User: The target is a bacterial thioesterase family protein.

Target sequence: MKANSDKLKTWRFVKSEDLNHHGTLFAGRAAEWFVETGLMTTCSYVPADQIVLVNIDQMSFYRPIKLGSLIECTGQMAYLGKTSFIVYISFKVDQEIKVEGFISYVNVDENTRPLPHGLELEITDENRQIHEKAKKFLKK

Starting minibinder: MRREKFTVTVELIRIDDKDYYRLRIRTDSGREGFVNLIPRIIPSREEAERVKDAVLELLRRFN

Structure prediction before any mutation:
Amino acid sequence: MKANSDKLKTWRFVKSEDLNHHGTLFAGRAAEWFVETGLMTTCSYVPADQIVLVNIDQMSFYRPIKLGSLIECTGQMAYLGKTSFIVYISFKVDQEIKVEGFISYVNVDENTRPLPHGLELEITDENRQIHEKAKKFLKK
Amino acid sequence: MRREKFTVTVELIRIDDKDYYRLRIRTDSGREGFVNLIPRIIPSREEAERVKDAVLELLRRFN
Repeated sequence: MKANSDKLKTWRFVKSEDLNHHGTLFAGRAAEWFVETGLMTTCSYVPADQIVLVNIDQMSFYRPIKLGSLIECTGQMAYLGKTSFIVYISFKVDQEIKVEGFISYVNVDENTRPLPHGLELEITDENRQIHEKAKKFLKK
Repeated sequence: MRREKFTVTVELIRIDDKDYYRLRIRTDSGREGFVNLIPRIIPSREEAERVKDAVLELLRRFN
């Protein structure tokens, strides 16, 4: 079965409980939302109980996110291994990317052993750049 | 059953005469990851350490 470059979008609203002491989104909360966005993206291909987080390969903060912001959280499959997934994730506020990165997951069986997912990723002009970036996180 | 162990450390790095905090993640399988922070979000090591703790808990919770 082929996976395509379709994007998953979800939305998060920044509340006062989500803030650091300086009044912007706490980076730990953002990381949690990043992981959840990647899980949701991966769930469009395999059941959620077959997915485990392996690594936050890269997460880069460019701008703080303020109280009351509505974040567009986008997930896009960037790389498929035999058992693994690397998802590209971005957080946009007012069409500006504030945070972006890559997270790795693995498809697993009932004993949490890596299990081939049987998917192939179609590489297009739309996803070529994130695909090439994702490959750099693979162990040489 | 199988659980990956994670190590997360706070690093201070210098780029163009400015200091930034970065979290480095290392996994049992030999993978490496980075969380790049900006001074406007994380102005001190103490705050970077709080982010490190949250990220470590997150990695364990979802593994």

Reply: All structures and binding effects here are computed, not measured.

User: The first round is E47Q/A54P. Binder Glu47 hydrogen-bonds to target His22, and binder Ala54 rests on target Phe26. Does predicted affinity improve?

Reply: No, predicted affinity drops sharply, and no reliable bound structure emerges. Proline lacks the backbone NH a helix needs, so Pro54 may distort the binder's helix, though the lost charge at 47 could also matter.

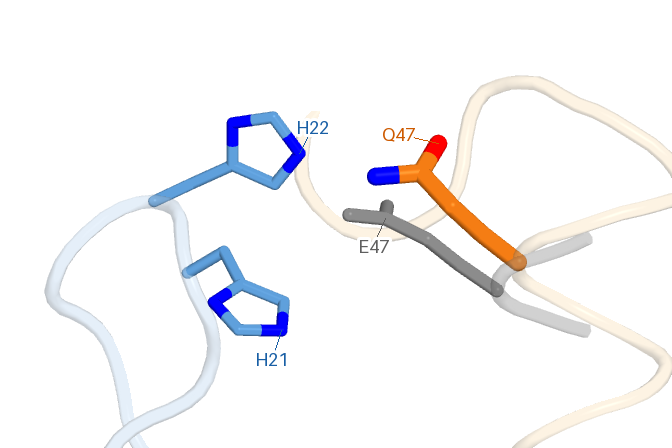
E47Q overlaid on the earlier pose near target His21 and His22, with the old side chain gray, the new one orange and target residues blue. Here and below, any dashes link polar atoms that lie close in one sampled model; the text counts only contacts that most of the models share.

User: Next is I25Q/T27V/R40Y. The binder's Ile25 and Thr27 lie against target Ile56 and Asn55 respectively, and its Arg40 grazes target Pro64. True or false: this variant would outperform the current lead, still the starting design.

Reply: False, it is predicted to underperform badly. Binder Gln25 hydrogen-bonds to target Asn55, Val27 makes only glancing contact, and Tyr40 settles on target Pro64. Binder Phe6 also loses target Val54, so the new contacts may not repay the lost hydrophobic packing.

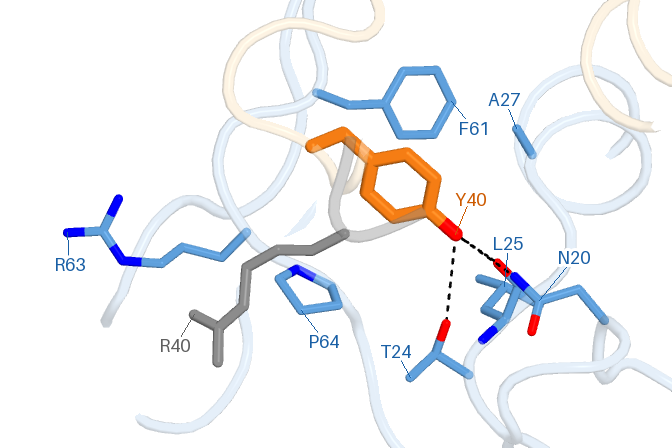
R40Y near target Phe61, Arg63 and Pro64, with the old binder overlaid on the new pose.

User: In F6H/V35E/I41P, the binder's Phe6 touches target Val54, its Val35 target Met59 and Phe61, and its Ile41 target Phe61 and Pro64. Is it true that binding would be unaffected?

Reply: No, computed binding falls steeply, with no dependable pose. Glu35 would press a charge against a greasy patch, a plausible cause, but the other edits may contribute.

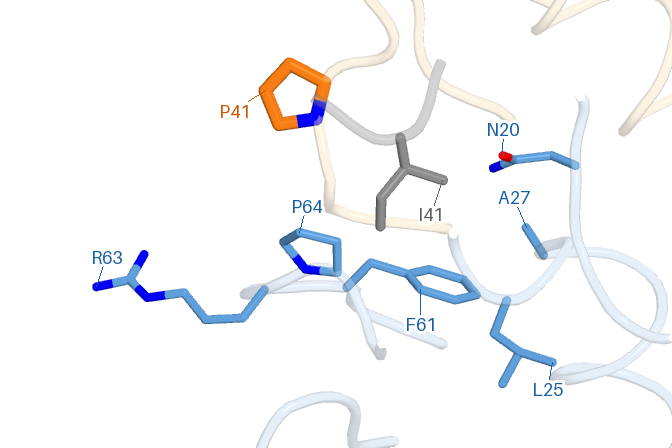
I41P overlaid on the earlier pose near target Phe61, Arg63 and Pro64.

User: Any binding penalty from I25Y/R40Q/L58D? Binder Ile25 contacts target Ile56, binder Arg40 skims target Pro64, and binder Leu58 sits against target Ala31 and Glu32.

Reply: Yes, a large predicted penalty, and the complex cannot be modelled with confidence. One suspect is Asp58, which would replace a nonpolar contact with a negative charge beside the target's acidic Glu32.

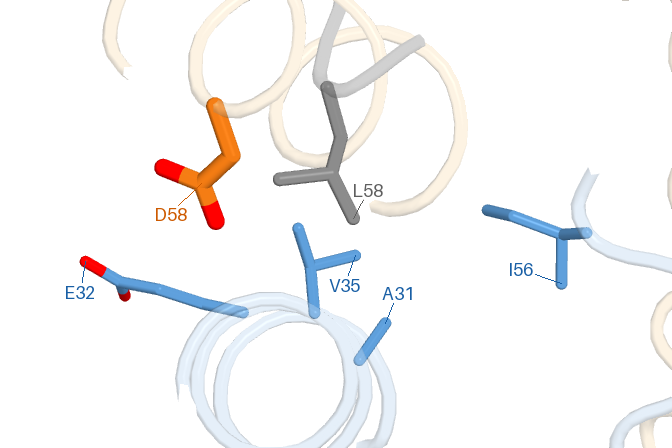
L58D near target Ala31, Glu32, Val35 and Ile56.

User: Explain briefly how R31F/E47L/L58F changes binding. Binder Arg31 forms a salt bridge with target Asp57 and a hydrogen bond with target Ser104. Binder Glu47 bonds to target His22, and binder Leu58 meets target Ala31 and Glu32.

Reply: It severely erodes predicted binding, leaving no credible pose. Nonpolar side chains cannot keep those polar bonds, and Phe58 may fit less well than leucine, but the effects cannot be separated.

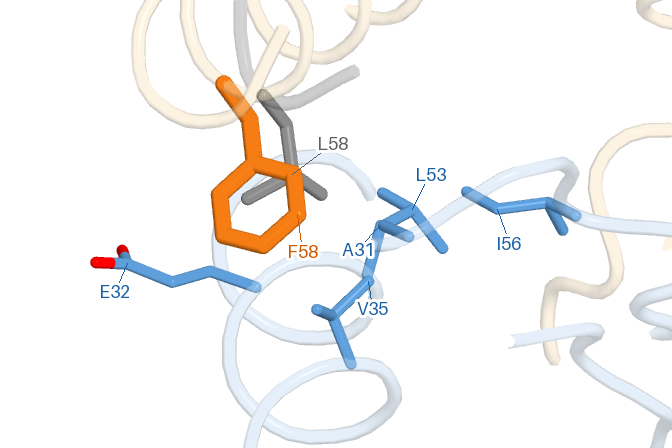
L58F overlaid on the earlier pose near target Ala31, Glu32 and Val35.

User: Does P43M/F62Y improve affinity? Binder Pro43 leans on target His22. Binder Phe62 nestles against target Val35, Leu39 and Leu53, with a backbone hydrogen bond to Leu53.

Reply: Yes, predicted affinity improves, and this becomes the current lead. Binder Tyr62 keeps the same contacts, while Met43 only brushes target Ala27. Nearby, binder Glu47 gains a hydrogen bond to target Asn20, and binder Arg50 reaches target Phe26. That rearrangement may help, but neither edit can be credited alone.

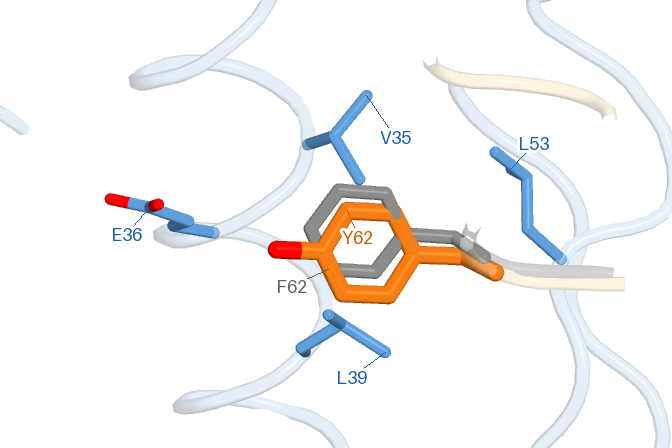
F62Y near target Val35, Glu36, Leu39 and Leu53.

User: Now R2F/F6Y/I42V. Binder Arg2 has no lasting target contact, binder Phe6 touches target Val54, and binder Ile42 grazes target His22. True or false: this would outperform the current lead.

Reply: True, it is predicted to outperform it, and becomes the current lead, carrying P43M/F62Y along. Binder Phe2 packs among target Val52, Val54, Val106, Thr112 and Pro114, and forms a backbone hydrogen bond with Thr112. Binder Tyr6 stays on target Val54 and adds a hydrogen bond to its backbone, while binder Val42 makes no steady contact. Covering that largely hydrophobic patch with a ring probably helps, though Tyr6 may share the credit. The gain comes despite binder Arg31 losing target Ser104 and binder Glu47 losing its bond to target Asn20.

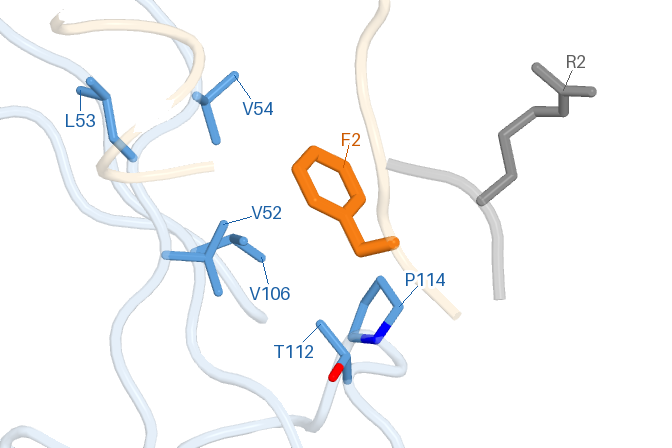
R2F near target Val52, Val54, Val106, Thr112 and Pro114, with the old binder overlaid on the new pose.

User: Would N36W/L58K/N63Y leave binding unaffected? Binder Asn36 pairs its backbone with target Met59 and Phe61 and hydrogen-bonds to target Ser60. Binder Leu58 contacts target Ala31 and Glu32, and binder Asn63 bonds to the backbone of target Leu53.

Reply: No, modelled binding plunges, and no trustworthy pose remains. Bulky rings may disturb the hydrogen bonding at both asparagine sites. Lys58 could in principle pair with target Glu32, but that does not rescue this combination.

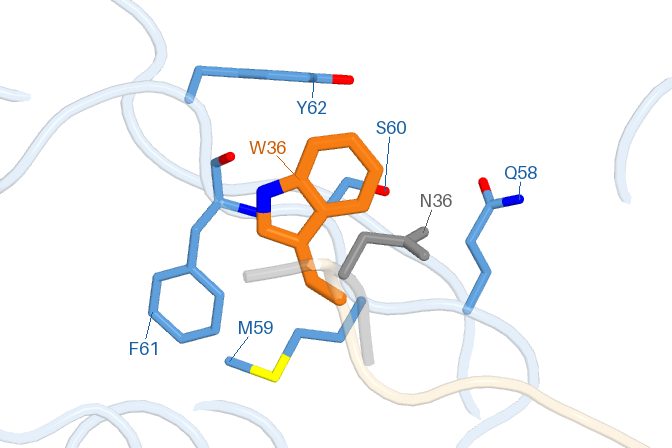
N36W overlaid on the earlier pose near target Met59, Ser60 and Phe61.

User: Any penalty from I38Y/I41L/A54F? The binder's Ile38 lies on target Tyr62 and Arg63, its Ile41 on target Phe61 and Pro64, and its Ala54 on target Phe26.

Reply: None is predicted, and no real bonus either, so the current lead stays. Binder Tyr38 contacts target Phe61, Arg63 and Pro64 and hydrogen-bonds to the Arg63 backbone. Binder Phe54 keeps target Phe26 and adds Gly28. However, binder Leu41 loses steady contact, and binder Arg40 and Met43 slip off target Pro64 and His22. Gains and losses may cancel.

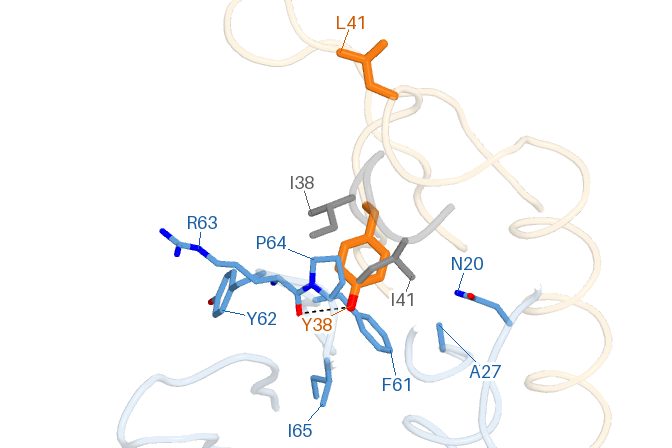
I38Y/I41L near target Phe61, Tyr62, Arg63 and Pro64.

User: How does R31I/L58V change binding? In the current lead, binder Arg31 rests on target Val54, and binder Leu58 on target Ala31 and Glu32.

Reply: It greatly erodes predicted binding. Binder Ile31 touches target Asn55 instead, and binder Val58 trades target Ala31 for Val35. Binder Glu32 also loses its backbone hydrogen bond with target Asn55. Valine is shorter and less suited to a helix than leucine, so it may seat poorly, although Ile31 could equally be unsettling the neighboring strand.

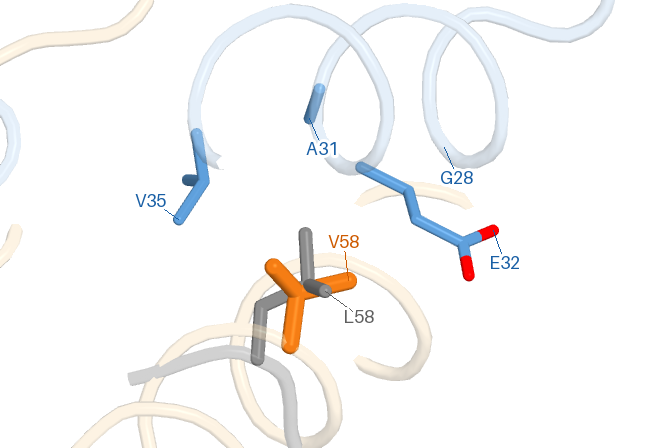
L58V near target Gly28, Ala31, Glu32 and Val35.

User: Does R40F/L58K/Y62K raise affinity? Binder Arg40 now packs against target Pro64. Binder Leu58 covers target Ala31 and Glu32, and binder Tyr62 covers target Val35, Leu39 and Leu53.

Reply: No, expected affinity drops heavily, without a convincing pose. The lysines would put charges on the helix face that meets a mostly nonpolar surface, which is probably costly.

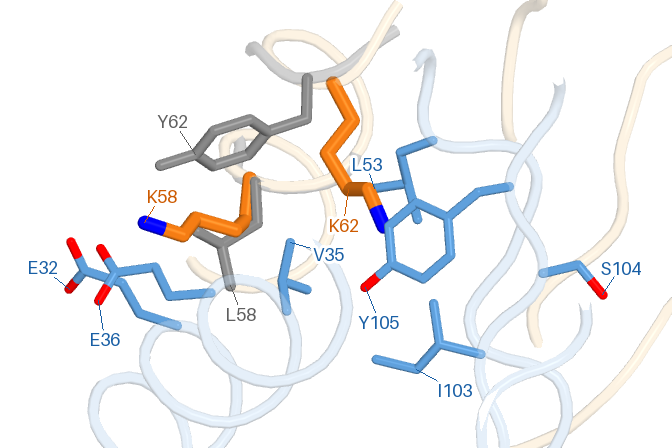
L58K/Y62K overlaid on the earlier pose near target Glu32, Val35, Glu36 and Leu53.

User: In G33Y/F34V/N36L, binder Gly33 lightly touches target Asn55, Ile56 and Asp57. The backbone of binder Phe34 pairs with target Asp57 and Met59, and that of binder Asn36 with target Met59 and Phe61, while Asn36 also bonds to target Ser60. True or false: this would beat the current lead.

Reply: False, it is predicted to fall far short, with no reliable pose. Backbone pairing needs the strands close together, and a tyrosine in place of glycine may wedge them apart. Leu36 also lacks a polar side chain to offer target Ser60.

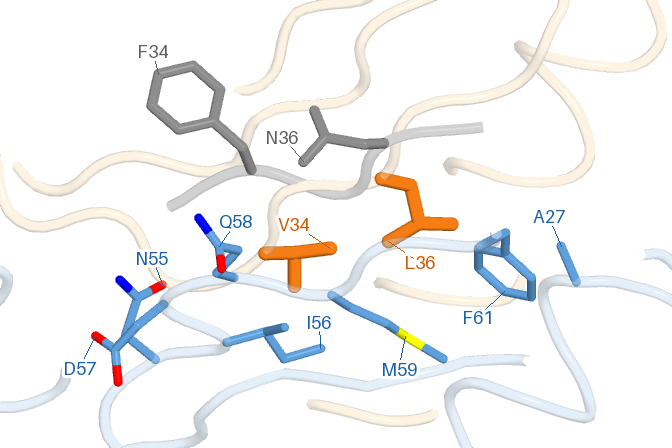
F34V/N36L overlaid on the earlier pose near target Asp57, Gln58, Met59 and Phe61.

User: Is it true that I25L/Y62N/N63S leaves binding unaffected? Binder Ile25 now just skims target Asn55 and Ile56. Binder Tyr62 lies against target Val35, Leu39 and Leu53, and both it and binder Asn63 bond to the Leu53 backbone.

Reply: No, predicted binding drops a long way. Binder Leu25 packs against target Ile56, but Ser63 loses its hydrogen bond. Binder Asn62 holds target Leu53 while giving up Val35 and Leu39, and binder Phe2 comes off target Val52, Val54 and Val106. This suggests that the backbone bond at 62 is not enough without the surrounding packing.

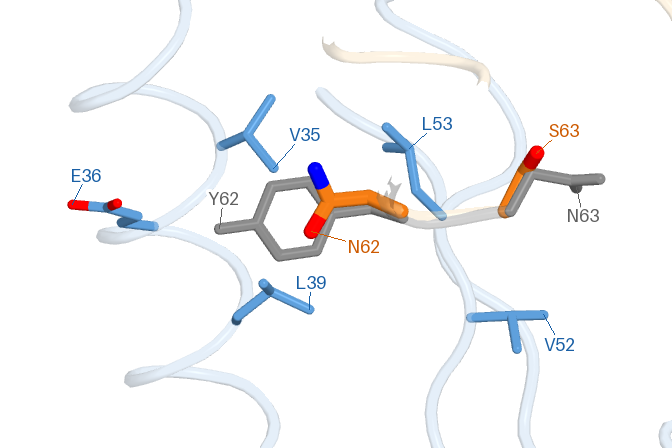
Y62N/N63S near target Val35, Leu39, Val52 and Leu53.

User: Any penalty from E32L/N63D? Binder Glu32 hydrogen-bonds through its backbone to target Asn55, and binder Asn63 bonds to the backbone of target Leu53.

Reply: Yes, a heavy computed penalty, and the pose becomes uncertain. Aspartate lacks asparagine's side-chain hydrogen-bond donor, which may matter at Leu53. Leucine could keep a backbone bond, so the contacts do not explain any harm from E32L.

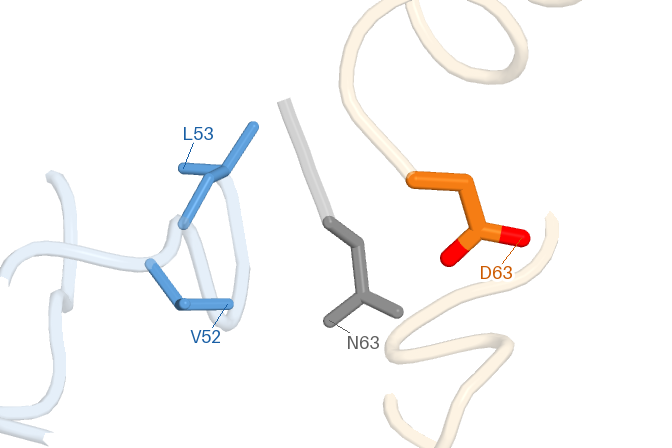
N63D overlaid on the earlier pose near target Val52 and Leu53.

User: What does I41K/L58F do to binding? Binder Ile41 touches target Phe61 and Pro64, and binder Leu58 touches target Ala31 and Glu32.

Reply: It plainly erodes predicted binding. Binder Phe58 keeps both neighbors, but Lys41 finds no steady partner, and binder Arg40 leaves target Pro64. Binder Met43 and Glu47 lose contacts with target His22, though Glu47 gains Asn20. A loosened loop may contribute, but Leu41 also lost its contacts in a variant that tied, so Phe58 remains a suspect.

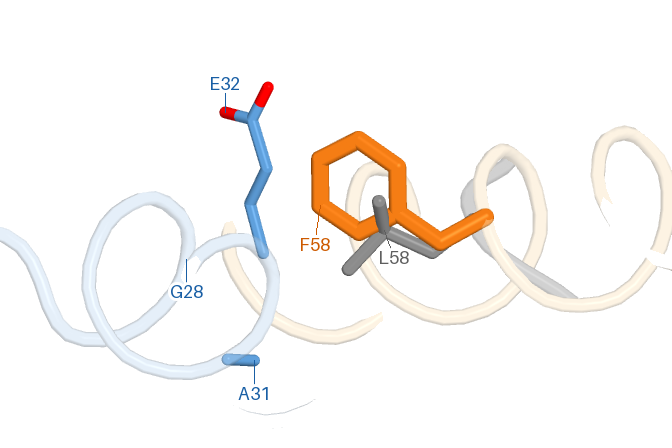
L58F near target Gly28, Ala31 and Glu32.

User: Does F2D/L59M/Y62K improve affinity? Binder Phe2 occupies the patch around target Val52, Val54 and Val106, binder Leu59 touches target Ile56, and binder Tyr62 meets target Val35, Leu39 and Leu53.

Reply: No, predicted affinity drops drastically. The pose shifts, none of the new residues holds a steady contact, and binder Tyr6 and Arg31 lose target Val54. Swapping hydrophobic rings for charges probably releases both ends of the binder.

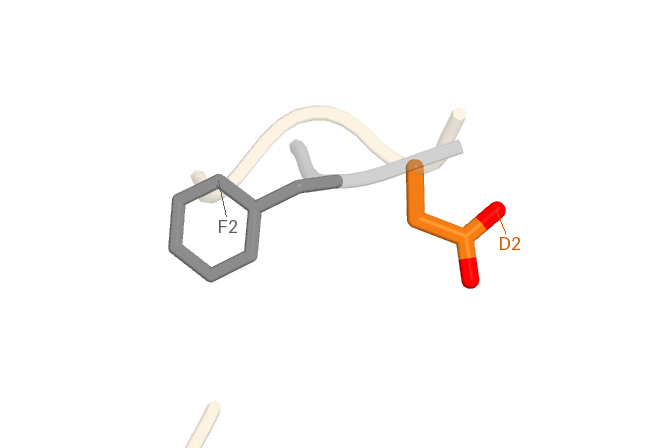
F2D with the old binder overlaid on the new pose, and no target residue close enough to be drawn.

User: Which design is best overall, and what does this target want?

Reply: The best carries R2F/F6Y/I42V/P43M/F62Y. It is predicted to bind far better than the start, with a confidently modelled interface.

Final sequence: MFREKYTVTVELIRIDDKDYYRLRIRTDSGREGFVNLIPRIVMSREEAERVKDAVLELLRRYN

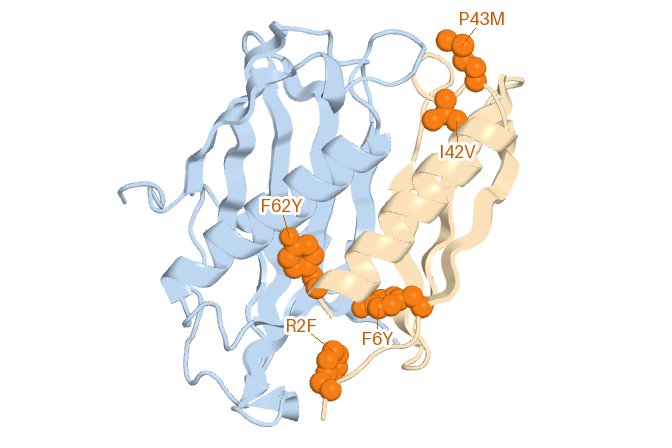
The whole final complex, with the target pale blue, the binder pale orange and side chains that differ from the start as orange spheres.

The predictions favor a binder strand paired with the target's Asn55 to Phe61 stretch, keeping binder Gly33 small, Val35 nonpolar and Asn36 able to bond to target Ser60. They favor aromatic anchors: binder Phe2 on the patch around target Val52 and Val106, Tyr6 on target Val54, and Tyr62 against target Val35, Leu39 and Leu53.

Binder Leu58, beside target Ala31 and Glu32, and binder Asn63, at the target's Leu53 backbone, are best kept, since every variant changing either is predicted to bind worse. Binder positions 38 and 54 appear to accept rings, without a net gain.

The predictions disfavor charges at binder positions 35, 58 and 62, aspartate at 2, proline within the helix and added bulk along the paired strand. Because the edits all come in combinations, these preferences for individual positions remain inferences.